User: A tyrosine on a strand marks the site on this target, a winged helix-turn-helix transcriptional regulator from Actinomycetes.

The target is: MPAFNPDDAGPGYLYVRVADHITARIDVGELRPGARIPGERDLAAEYGVSLGTIRKTARVLRARGLVITLRHKGTYIRHPDARNATTHDSGTGGRGHFEPFPS

The starting 88-residue minibinder is: MITLEDIQLVLLTGLPGSDDAYYEFKKLERENPGEAPSVVLFRFVSRFPRKARRKFRKALREALEEPDLSPEARRELRALARKLARSQ

Predicted complex (target, then binder):
């Protein structure tokens, strides 16, 4: 995956753009099911964004059904099968949705 | 809410030599239809050395502290904890 540049003039909110980049890393296999995402400070440093941006990013990833957060252990990538099972909640799902049928 | 499948993946990925532990567990589950997830998990985890089982029990206790576990996940993980405690 190409590196994220927070200074690029991209469409949408910065935290959504970060979430899209992380989603792409999951899709290409850089971030594997069951893997722990780096802590917020490390992730903020990696992406060149604020802690607040990373916290909003994490909320987006959870809303997309891509990750779960465990107290005192961190945030983990969900299995693709579990993601398919949970994406029907809002009917038309968000960006990065790969369900084979409309829901 | 944290489903049973979610927490199984996290716990099983923590086992040594276990890149495929989740898939191996799911295979065992398919081979034992009708058995409770806690029973199948117990059999699977029992295959591992004592040190790995002890680490797994610690992670399991921590997982049970999660407020957002689904009722099924909480019930099955509690049952698993009881089984592991008796086998030690």

Model: Nothing here comes from an experiment: structures and binding effects are all computed. The binder's first helix lies across that tyrosine, Tyr76, and neighboring target loops. Substitutions are always in the binder, and the partners they touch belong to the target.

User: What about histidine in place of Tyr23, which hydrogen-bonds to His79, and tyrosine in place of Glu62, which forms a salt bridge with Lys73?

Model: The pair is predicted to be neutral, so the starting design remains the current lead. His23 only grazes His79 and Tyr62 has no lasting partner, suggesting neither original interaction is essential.

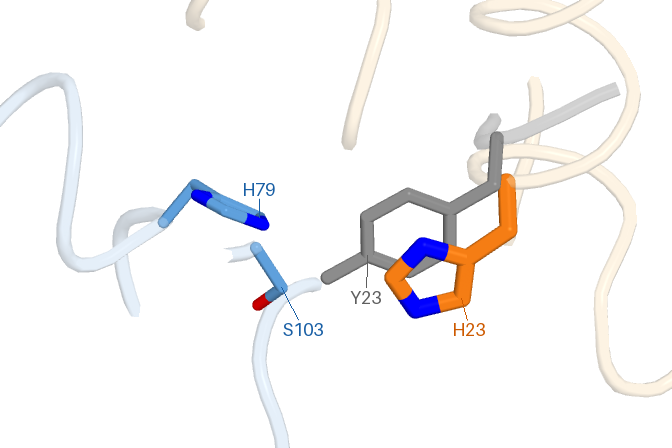
Histidine in place of Tyr23, with target His79 and Ser103 (old side chain gray, new orange, target blue). Dashes in these pictures mark polar contacts in a single prediction; the text goes by what most predictions agree on, which may be fewer bonds.

User: And glutamine in place of Gly14, which has no steady contact, with aspartate in place of Glu66, which rests on Leu70 and Arg71 and hydrogen-bonds to the latter's backbone?

Model: This variant is predicted to be strongly deleterious, and no reliable binding pose emerges. Aspartate may be too short to reach that backbone, though either substitution could be responsible.

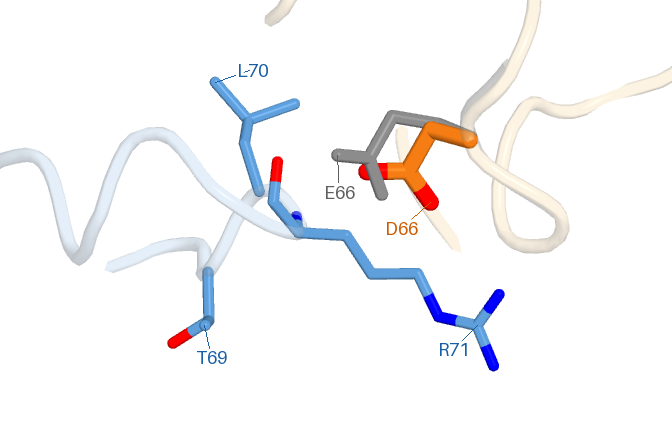
Aspartate in place of Glu66, overlaid on the earlier pose, with target Thr69, Leu70 and Arg71.

User: How about valine in place of Ile7 and methionine in place of Glu66, both of which touch Leu70?

Model: Together they are predicted to be highly deleterious, leaving the binder's placement uncertain. Valine offers less nonpolar surface and methionine lacks glutamate's carboxylate; either might matter.

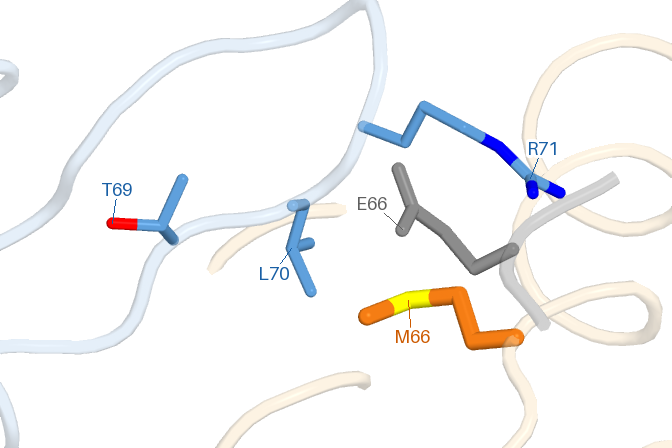
Methionine in place of Glu66, with target Thr69, Leu70 and Arg71.

User: What of phenylalanine in place of both Leu9, which lies against Pro33, Gly34, Arg78 and His79, and Leu11, which has no regular partner?

Model: That is predicted to be beneficial and becomes the current lead. Phe9 keeps those neighbors and adds Phe101, while Phe11 meets Lys73. Binder Glu62 trades its salt bridge for contact with His72, and Ile7 and Val10 leave Leu70. The larger rings plausibly compensate by covering more surface.

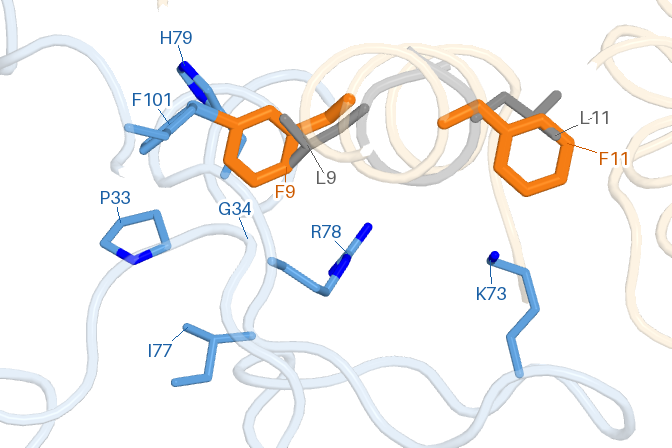
Phenylalanine in place of Leu9 and Leu11, old binder overlaid on the new pose, with target Pro33, Lys73, His79 and Phe101.

User: And asparagine in place of Phe9, in that same patch, with glutamate in place of Val10, which touches Tyr76?

Model: The effect is predicted to be severely deleterious, with no dependable pose. Burying polar groups where nonpolar ones sat is probably costly.

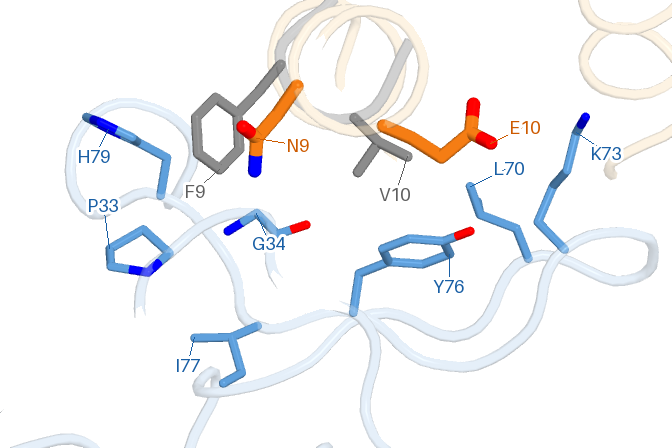
Asparagine in place of Phe9 and glutamate in place of Val10, with target Pro33, Tyr76 and His79.

User: What about leucine back in place of Phe11, beside Lys73, and arginine in place of Asp19, which brushes Ser103?

Model: These are predicted to be strongly deleterious. The binder shifts, Leu11 loses contact, and Arg19 approaches target Arg32. Repulsion between positive charges is a likely contributor.

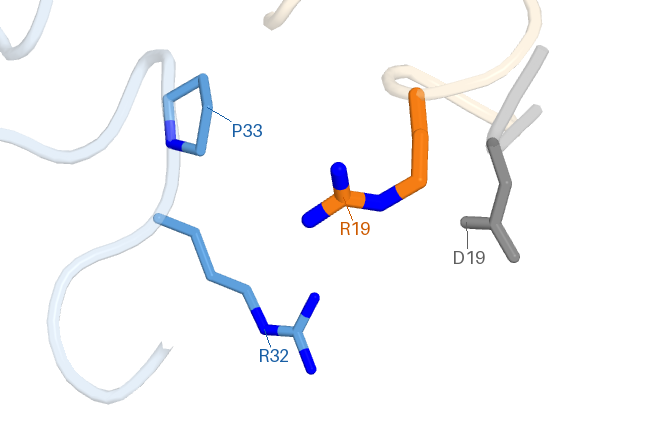
Arginine in place of Asp19, old binder overlaid on the new pose, with target Arg32 and Pro33.

User: How does tryptophan fare in place of both Tyr23, now against Pro100 and Phe101, and Glu66, on Leu70 and Arg71?

Model: It is predicted to be very deleterious. No pose is trustworthy, so crowding by the bulky rings is only a guess.

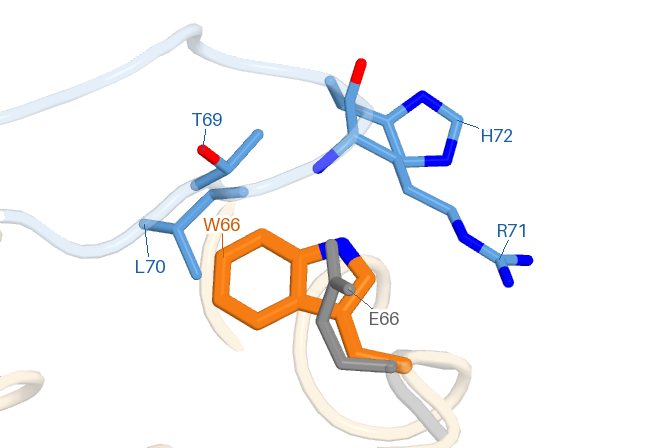
Tryptophan in place of Glu66, overlaid on the earlier pose, with target Leu70, Arg71 and His72.

User: And alanine in place of Val10, on Tyr76, with proline in place of Glu65, which hydrogen-bonds to His72?

Model: The combination is predicted to be strongly deleterious. Ala10 still touches Tyr76, but the binder moves and Pro65 has no partner. Alanine may underfill the space, and proline may distort the fourth helix.

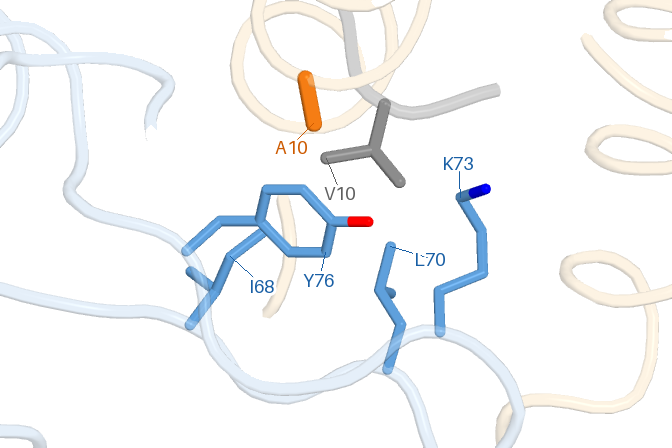
Alanine in place of Val10, with target Ile68, Leu70, Lys73 and Tyr76.

User: What about tyrosine in place of Phe9, in the patch around Pro33 and His79, and valine in place of Asp19, near Ser103?

Model: This variant is predicted to be highly deleterious and cannot be placed reliably. The patch may not accommodate a hydroxyl, or valine may weaken the second helix.

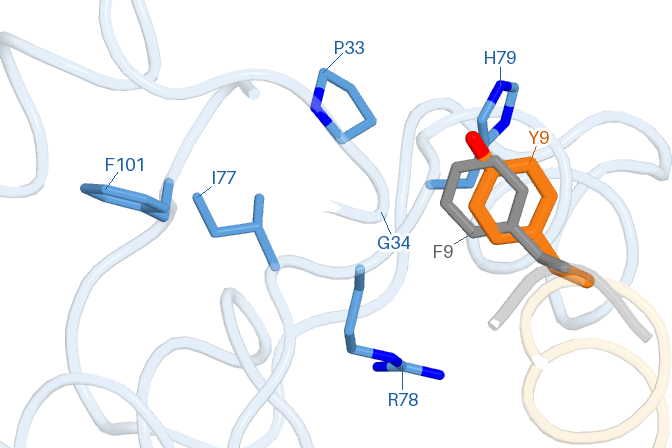
Tyrosine in place of Phe9, with target Pro33, Gly34, Arg78, His79 and Phe101.

User: Consider glutamine in place of Gly14, tyrosine in place of Asp19 and valine in place of Ala63. Of these, only Asp19 even grazes the target.

Model: The trio is predicted to be beneficial and joins both phenylalanines in the current lead. Gln14 lies against Tyr76, Tyr19 hydrogen-bonds to Pro33's backbone, and Val63 brushes Leu70. Binder Glu62 regains its salt bridge, while Phe11 leaves Lys73 and the contacts with target His72 lapse. The added interactions probably help, though none is isolated. Gln14's acceptability here casts suspicion on Asp66 earlier.

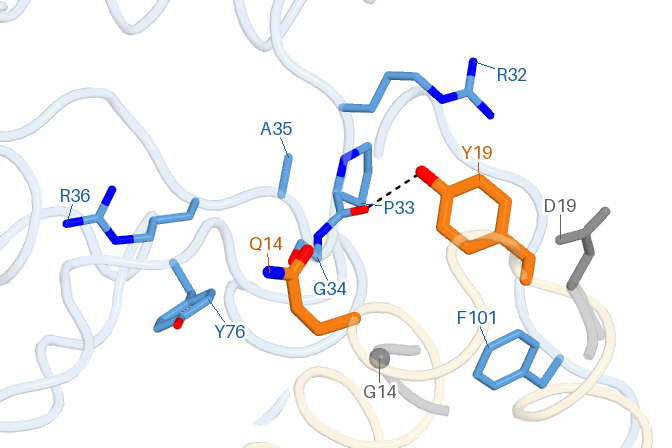
Tyrosine in place of Asp19 and glutamine in place of Gly14, with target Pro33, Gly34, Tyr76 and Phe101.

User: What of glutamine in place of Asp6, which touches Ile68 and pairs with Arg78, and tyrosine in place of Glu65, whose backbone hydrogen-bonds to Arg71?

Model: They are predicted to be severely deleterious, without a convincing pose. Uncharged glutamine cannot form the salt bridge, which may explain part of it.

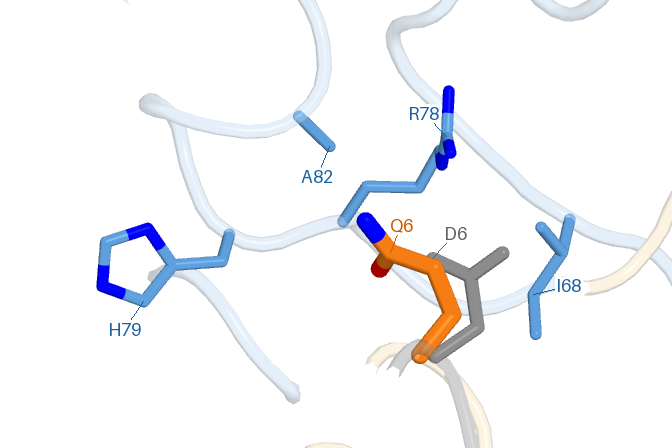
Glutamine in place of Asp6, overlaid on the earlier pose, with target Ile68 and Arg78.

User: And alanine in place of Val10, still on Tyr76, with valine in place of Arg30, which has no stable contact?

Model: That is predicted to be strongly deleterious. Ala10 stays on Tyr76, but the binder shifts and Glu62 loses Lys73. Both alanine variants move, suggesting valine's bulk helps seat the helix.

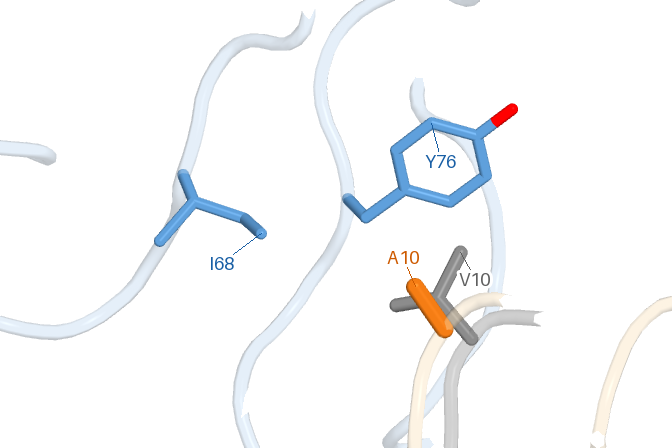
Alanine in place of Val10, with target Ile68 and Tyr76.

User: How about valine in place of Thr13, which just reaches Gly34, and glutamate in place of Asp20, which lacks a steady partner?

Model: The pair is predicted to be beneficial, and both enter the current lead. Val13 settles against Gly34, Glu20 stays unengaged, and Gln14 leaves Tyr76. Swapping a hydroxyl for a methyl may improve packing, while glutamate may stabilize its helix.

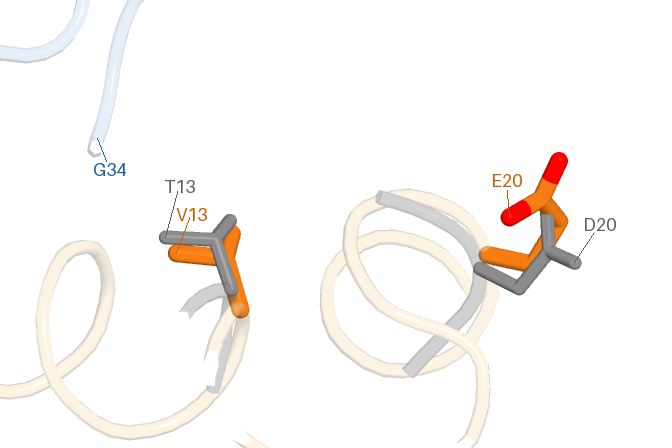
Valine in place of Thr13 and glutamate in place of Asp20, with target Gly34.

User: What about aspartate in place of Ala36, a loop residue without lasting contacts, and alanine in place of Pro67, which skims Arg71?

Model: This variant is predicted to be neutral, so the current lead stands. Asp36 finds no partner and Ala67 grazes Leu70. Binder Glu65 and Glu66 lose hydrogen bonds to Arg71, and Glu66 leaves Leu70, perhaps offset by Val63 settling there.

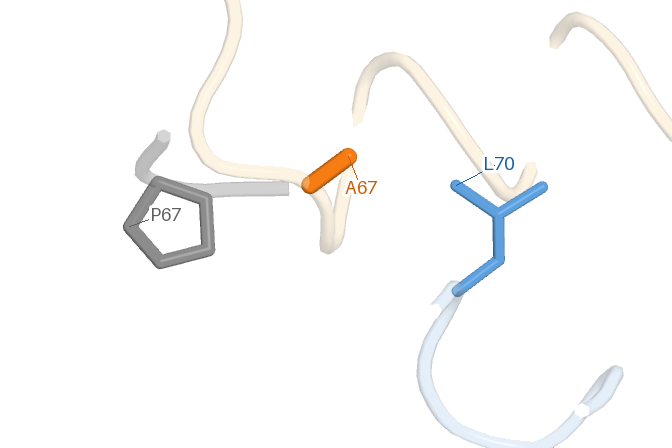
Alanine in place of Pro67, old binder overlaid on the new pose, with target Leu70.

User: And threonine in place of Asp6, paired with Arg78, tryptophan in place of Tyr23, on Pro100, and tyrosine in place of Glu66, now salt-bridged to Arg71?

Model: The set is predicted to be highly deleterious, with no credible pose. Removing the acidic partners of two target arginines is a plausible cause.

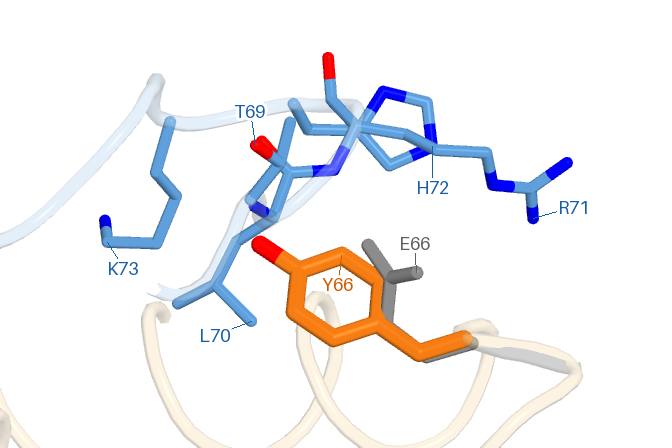
Tyrosine in place of Glu66, overlaid on the earlier pose, with target Leu70, Arg71 and His72.

User: What of leucine in place of Tyr19, which contacts Pro33, Phe101 and Pro102, and glycine in place of Pro67, near Arg71?

Model: The result is predicted to be very deleterious. Leu19 retains only Phe101, and Gly67 makes no steady contact. Losing tyrosine's ring and hydrogen bond probably hurts, and glycine may loosen the loop.

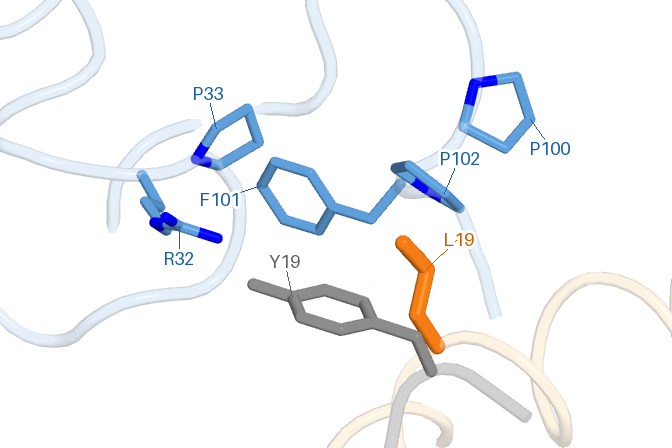
Leucine in place of Tyr19, with target Pro33, Phe101 and Pro102.

User: And phenylalanine in place of Val10, on Tyr76, with glutamine in place of Pro67, at the edge of Arg71?

Model: These are predicted to be strongly deleterious. Phe10 reaches Leu70, Lys73 and Tyr76, and Gln67 engages Leu70 and Arg71. But the binder shifts: despite gains elsewhere, Phe9 loses Arg78, and Val13 and Gln14 lose Gly34. The large ring may pry the helix from its seat.

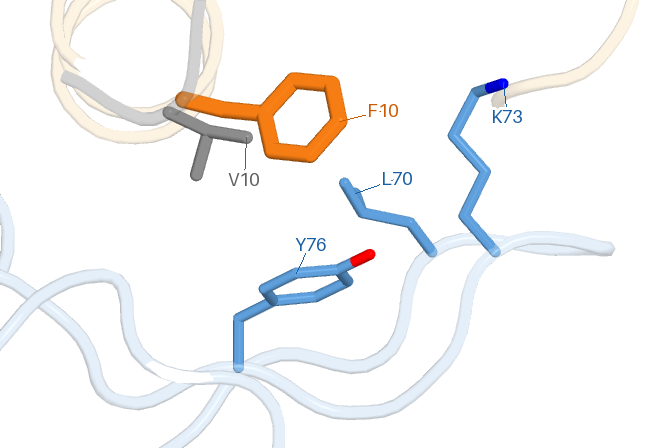
Phenylalanine in place of Val10, old binder overlaid on the new pose, with target Leu70, Lys73 and Tyr76.

User: Which design is best overall?

Model: The current lead, carrying Phe9, Phe11, Val13, Gln14, Tyr19, Glu20 and Val63, is predicted to be far better than the start and has a confidently modelled interface.

Its sequence is: MITLEDIQFVFLVQLPGSYEAYYEFKKLERENPGEAPSVVLFRFVSRFPRKARRKFRKALREVLEEPDLSPEARRELRALARKLARSQ

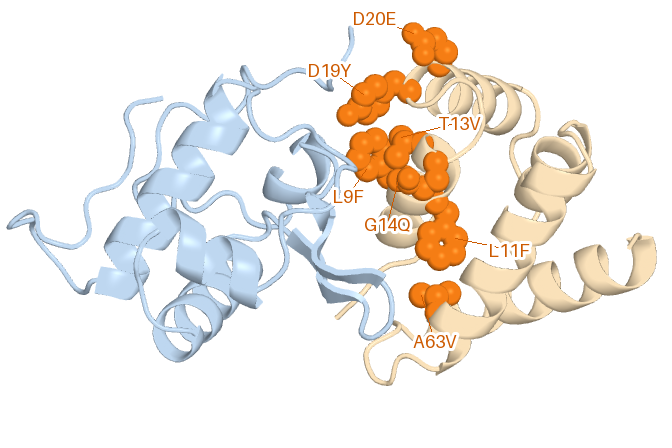
The final complex, with the target pale blue, the binder pale orange and substituted side chains as orange spheres.

User: What does this target want from a binder?

Model: The predictions favor a nonpolar face on the first helix: phenylalanine at 9 against target Pro33, Gly34, Arg78 and His79, and valines at 10 and 13 against Tyr76 and Gly34. Nearby, binder Gln14 and Tyr19 hydrogen-bond to the target backbone, while tyrosines at 19, 22 and 23 cover Phe101, His79 and Pro100. Acidic residues at 6 and 66 complement target Arg78 and Arg71; binder Glu62's salt bridge seems more dispensable.

They disfavor polar groups at 9, smaller, larger or charged residues at 10, arginine or aliphatic residues at 19, and replacing Asp6 or Glu66. Because every variant combines substitutions, these preferences remain inferences.